Designing a minibinder against a streptococcal peptidase C39-like protein

Target, a peptidase C39-like domain-containing protein from Streptococcus: MDATGCVPTTLAMVISGITGTEVLPTTVADYLYIHTNEFNKDGFGTSSRGIVRAAQHWDLTTETLFTASAVKEVLSQGHHVLGAVGTSIFAHYPVTHELVLKGYDNGKTYVRDPYNAANNGWYLVDYLFGVKSVDPTDNTEGSPFIAIKG

Starting binder: GRSMLEEVKEILKKVNLSKEQKKAAKLLYKAFENGDVDSVQRQMAKSLIKAGKKGDVEDIKEVLDNMAKYFKMKEDRKNQ

Predicted structure:
Amino acid sequence: MDATGCVPTTLAMVISGITGTEVLPTTVADYLYIHTNEFNKDGFGTSSRGIVRAAQHWDLTTETLFTASAVKEVLSQGHHVLGAVGTSIFAHYPVTHELVLKGYDNGKTYVRDPYNAANNGWYLVDYLFGVKSVDPTDNTEGSPFIAIKG
Amino acid sequence: GRSMLEEVKEILKKVNLSKEQKKAAKLLYKAFENGDVDSVQRQMAKSLIKAGKKGDVEDIKEVLDNMAKYFKMKEDRKNQ
Repeated sequence: MDATGCVPTTLAMVISGITGTEVLPTTVADYLYIHTNEFNKDGFGTSSRGIVRAAQHWDLTTETLFTASAVKEVLSQGHHVLGAVGTSIFAHYPVTHELVLKGYDNGKTYVRDPYNAANNGWYLVDYLFGVKSVDPTDNTEGSPFIAIKG
Repeated sequence: GRSMLEEVKEILKKVNLSKEQKKAAKLLYKAFENGDVDSVQRQMAKSLIKAGKKGDVEDIKEVLDNMAKYFKMKEDRKNQ
């Protein structure tokens, strides 16, 4: 599975939801391509640093999340989280995949999978963080889990 | 007030760390001392302070483990 379009799509969903203004995946991808070195370098998609740079362009702040507890906390506060996962029900090695997390209930969060809506649903945060991507591109911010705050 | 480096040192002296976790902490201390802290390292330091204020030893160790991986990733990139 090619993850090249996952980050622009998930980030556009989150930006649009927070700002109330329609932001298209192509607009996000164009920003990343034109103004950063973080998109589609050698065909490998968008880095977590690219996620942070794009969110800042739309005047959103971010928080990189280094523990499952931190993920639970920001979700319980109502923020969105973008998370890249590796081998899991969402992706198979060597491919990684980007998910949107929103909402929190007793250790679980609601996952939107932009490629496979059949996977949408509530999952344990501990599970999601346990299958986080180890790909260097997804870890340029020190973790593949990034809160987007509005 | 106390500097970010001083807060991190205070927190970590109270925690029984592995050899690799101690190594990561020392690399962080060197980065602060040299004025060479990148944005990721600063965020990790803030996470350590937050976990320390909550007394969350498991989170402290998890941040240090991620920090060790981050330092290794940076070192590997220099060799490419």

All structures and binding effects described here are computed, not measured.

1. Problem: Binder N66, in helix 4, hydrogen-bonds to the backbone of target F66. What does N66Y do? Solution: Predicted affinity is far lower than for the starting design, which remains the baseline. The mutant cannot be placed reliably on the target; perhaps a bulky ring does not fit where the small amide meets the backbone.

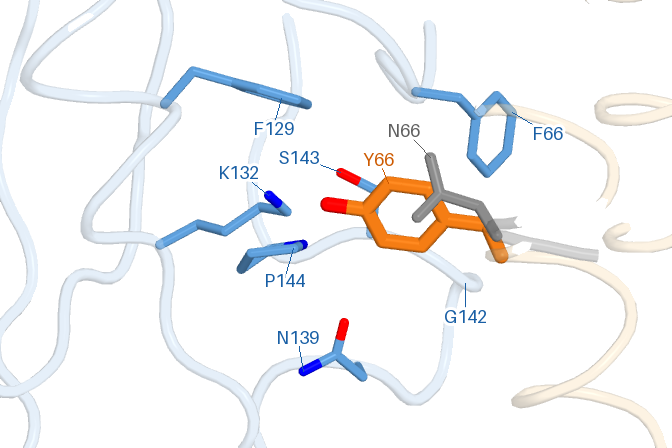
N66Y near target F66, G142 and S143, with the old side chain gray, the new one orange and target residues blue. Throughout, dashed lines are the polar contacts of just the one model drawn; some don't hold up in repeat predictions, and the text doesn't count them.

2. Problem: Binder E62, in helix 4, rests against target T67. How does E62H fare? Solution: It is far inferior by the score. No dependable binding arrangement emerges, so contacts cannot explain why.

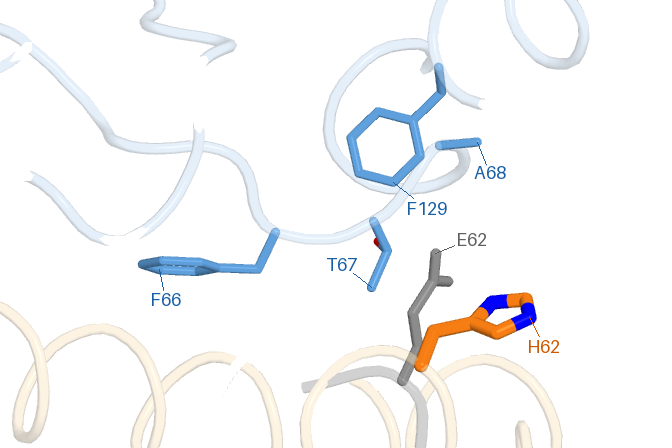
E62H beside target T67, A68 and F129.

3. Problem: In helix 4, binder D59 touches target T67 and hydrogen-bonds to S69, while binder R77 grazes target T140. What follows from D59N with R77T? Solution: Computed binding goes down sharply, and the binder's placement becomes uncertain. A neutral amide may accept the serine's hydrogen bond less well, but either substitution could be responsible.

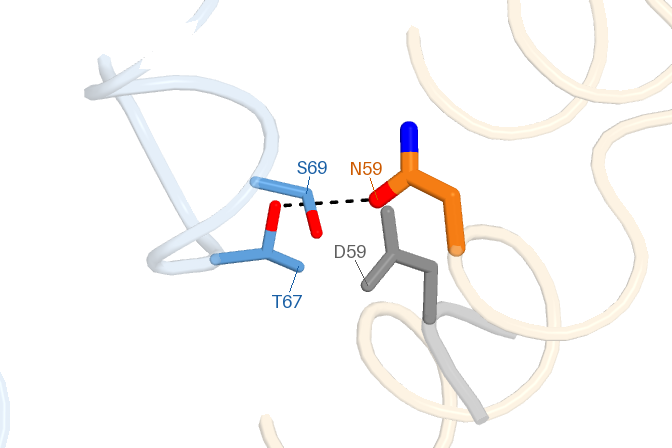
D59N with target T67 and S69.

4. Problem: Binder V40, in helix 3, lies against target E141. What happens with V40H? Solution: The substitution is computed to be highly unfavorable. The complex is poorly defined, possibly because the larger ring crowds this target loop.

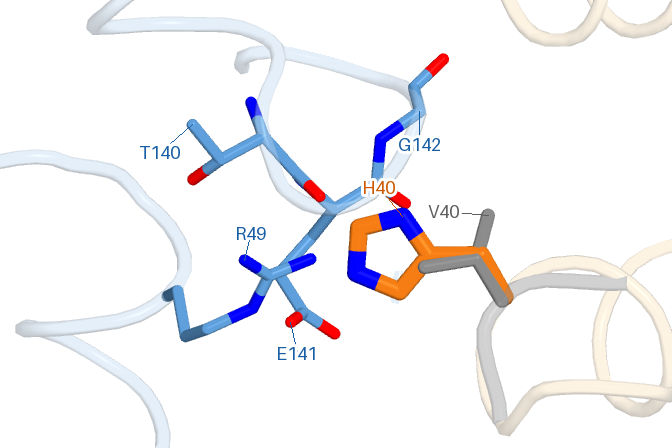
V40H, overlaid on the baseline's pose, near target T140, E141 and G142.

5. Problem: Binder Q43, in helix 3, hydrogen-bonds to the backbone and side chain of target T64 and leans on F66. What is the effect of Q43S? Solution: Predicted affinity is about the same, and the baseline stays. Serine keeps the F66 contact but loses the T64 bonds, while binder D59 gains a hydrogen bond to target T67. The T64 bonds appear dispensable, or their loss is offset.

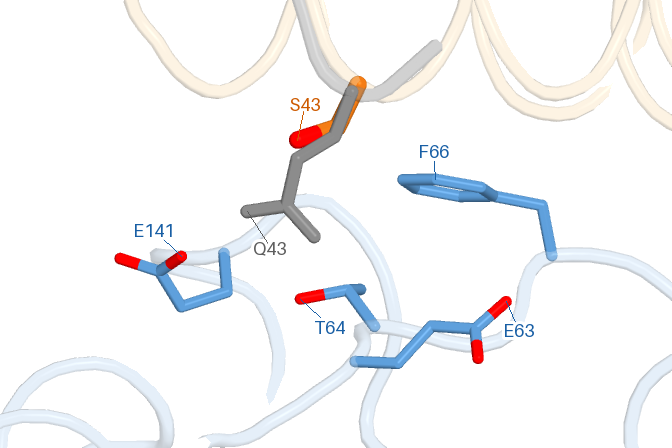
Q43S among target T64, F66 and E141.

6. Problem: Starting again from binder Q43, with its contacts to target T64 and F66, what does Q43K do? Solution: Computed binding goes up, and this mutant becomes the baseline. Lysine still lies against F66 and forms a salt bridge with target E141. The bond from binder D59 to target T67 appears too, but serine produced that without benefit, so the new charge pairing is the likelier cause.

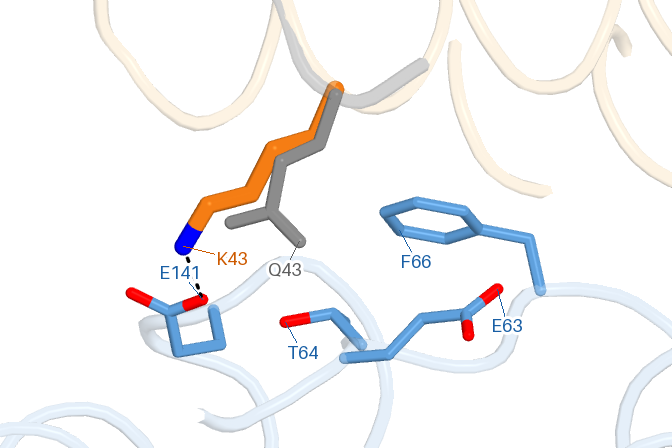
Q43K among target T64, F66 and E141.

7. Problem: Binder E62 now contacts both T67 and F129 of the target. How does E62L compare? Solution: Predicted affinity is much lower. There is no trustworthy model of the contacts, but the result suggests that hydrophobicity alone is not enough here, even beside an aromatic ring.

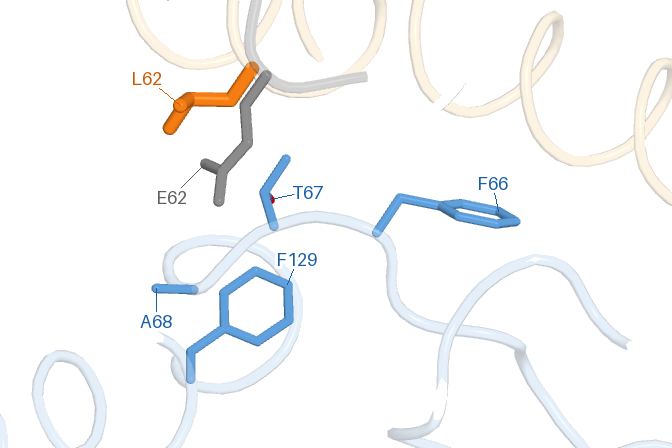
E62L beside target T67, A68 and F129.

8. Problem: Binder V63, in helix 4, only brushes target F66 and T67. What comes of V63A? Solution: By the score, the mutant is far inferior. Alanine brushes the same residues, so the contacts do not explain the drop. Valine's extra bulk may support the binder's own helix packing.

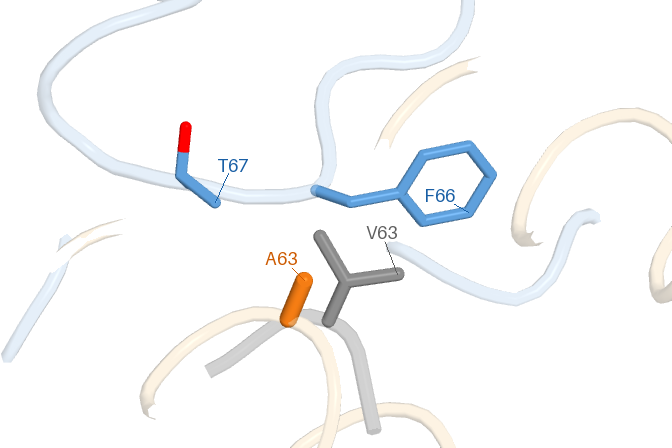
V63A next to target F66 and T67.

9. Problem: Binder V40 sits against target E141. What does V40S change? Solution: Computed binding goes down. Serine keeps that contact and adds a hydrogen bond to the E141 backbone, but binder M44 loses touch with target G142, and binder D59 loses its bond to target T67. Together with V40H, this suggests a preference for a compact nonpolar side chain.

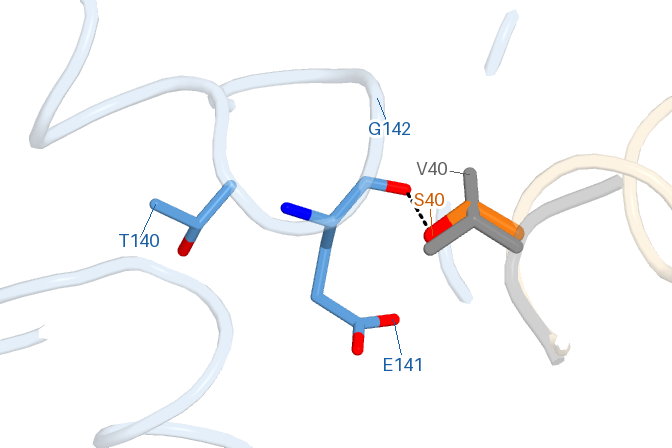
V40S by target T140, E141 and G142.

10. Problem: Binder K54, in helix 3, forms a salt bridge with target E73. How does K54T fare? Solution: It is roughly level by the score and is not carried forward. Threonine makes no lasting target contact, and binder D59 loses its bond to target T67. The bridge seems expendable, perhaps because binder K50 also pairs with E73.

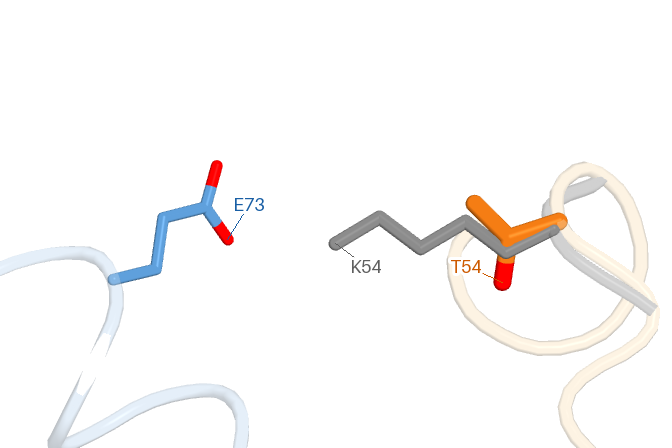
K54T with target E73.

11. Problem: Binder Y70, in helix 4, lightly touches target R49, N139, T140 and G142. What results from Y70Q? Solution: The change is computed to be unfavorable. Glutamine hydrogen-bonds to N139 and the G142 backbone and rests on G142, while binder M73 shifts from target P136 to V134. The new bonds may not repay the cost of shedding water and losing the ring.

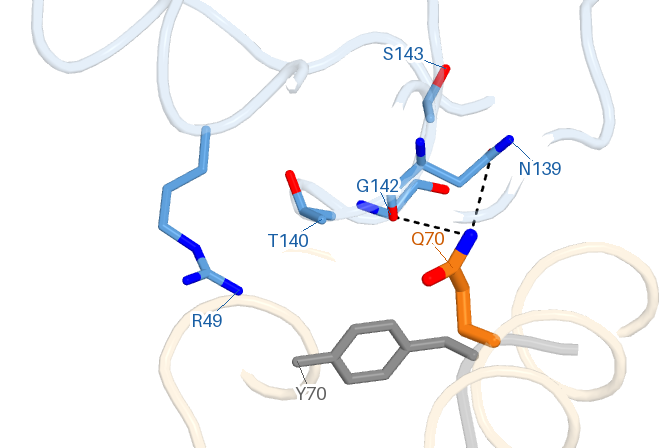
Y70Q near target R49, N139 and G142.

12. Problem: Binder S47, in helix 3, grazes target F66, and binder R77 sits near the like-charged target R49. What do S47L and R77H do together? Solution: Predicted affinity is far lower, with no reliable placement of the binder. Leucine might crowd F66, but the effects of the two substitutions cannot be separated.

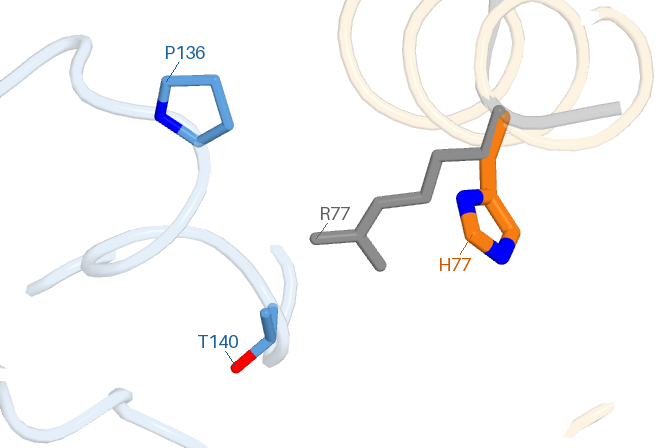
R77H, overlaid on the baseline's pose, with target P136 and T140.

13. Problem: Binder K54 pairs with target E73, and binder E62 contacts target T67 and F129. What about K54I with E62M? Solution: Computed binding goes down steeply, leaving the complex ill defined. Since K54T is tolerated while E62H and E62L are not, E62M is the likelier cause, though it is not tested alone.

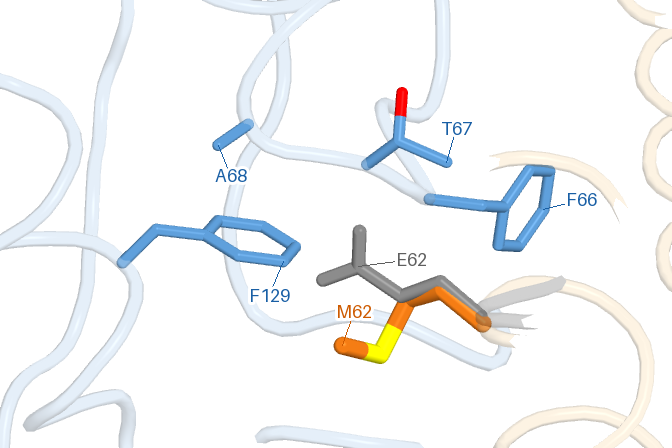
E62M, overlaid on the baseline's pose, beside target T67, A68 and F129.

14. Problem: Binder Y70 skims target R49, N139, T140 and G142. How does Y70T compare with the baseline? Solution: It is inferior by the score. Threonine only just reaches G142, binder E62 loses target F129, and binder M73 loses target P136. Both replacements of the tyrosine cost the P136 contact, so the ring may help seat helix 4.

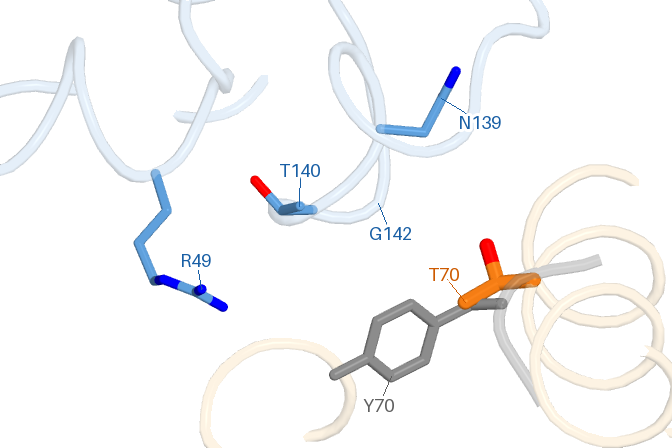
Y70T near target R49, N139 and G142.

15. Problem: Binder E62 lies against target T67 and F129. What is the outcome of E62Q? Solution: Predicted affinity is higher, making this the baseline. Glutamine keeps both contacts and hydrogen-bonds to the backbone of target A68. Binder K69 also meets target V134, while binder D59 loses its bond to T67. Unlike histidine, leucine or methionine, glutamine preserves glutamate's shape and polar tip, and its amide can donate a hydrogen bond, which probably explains the gain.

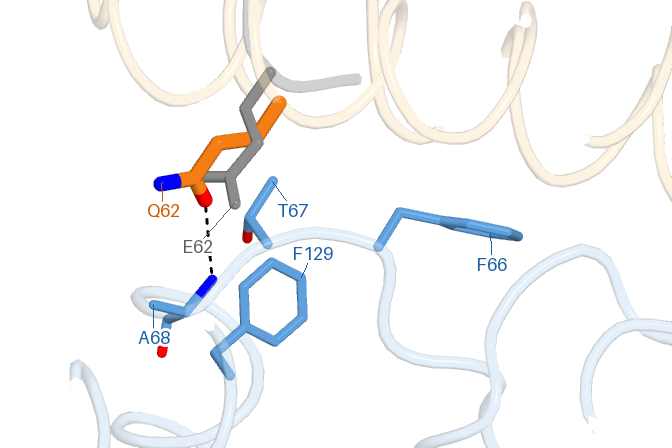
E62Q beside target T67, A68 and F129.

16. Problem: Binder D56, in a loop, grazes target S69. Binder K69, in helix 4, touches target V134 near the like-charged K132. What do D56S and K69V do together? Solution: The pair is computed to be favorable and joins the baseline. Serine makes no lasting target contact, valine nestles against target V134 and N139, and binder N66 gains hydrogen bonds to target S143 and the G142 backbone. Reduced repulsion and closer packing are plausible reasons, but neither substitution can be credited alone.

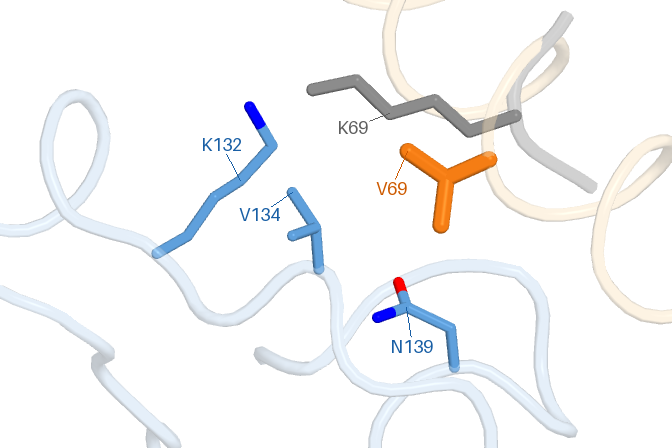
K69V with target K132, V134 and N139.

The best design carries Q43K, D56S, E62Q and K69V. Its interface is modelled with confidence, and it is far superior to the start by the score.

Final binder: GRSMLEEVKEILKKVNLSKEQKKAAKLLYKAFENGDVDSVQRKMAKSLIKAGKKGSVEDIKQVLDNMAVYFKMKEDRKNQ

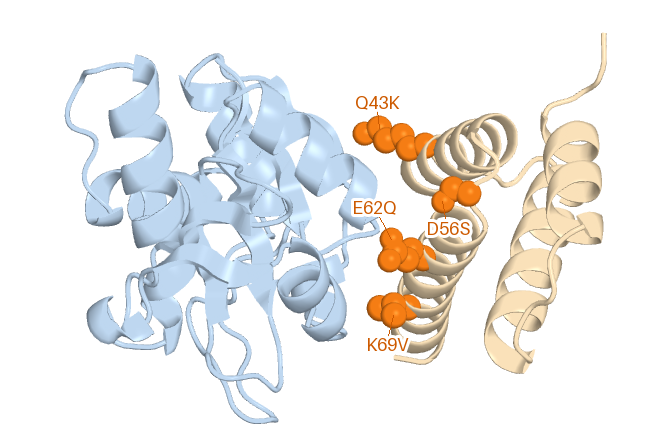
The final complex, with the target pale blue, the binder pale orange and the substituted side chains as orange spheres.

The predictions favor a binder whose helices 3 and 4 surround target F66, using K43, M44, S47 and V63. Lysine is the preferred residue tried at 43, although its salt bridge to target E141 is absent from the final model. Binder positions 40 and 63 favor valine, and 70 favors tyrosine over smaller polar residues. Binder V69, introduced together with S56, and M73 provide nonpolar contacts along target V134, P136 and N139.

Among polar contacts, the models favor glutamine at binder 62 for the backbone of target A68, and asparagine at binder 66 for target G142 and S143. They retain binder D59 against target S69 and binder K50 against target E73, whereas binder K54 appears optional. They disfavor rings at binder 40, 62 and 66, leucine at 62, and trimming at 63 or 70. Added hydrogen bonds do not ensure higher predicted affinity when existing packing is disturbed.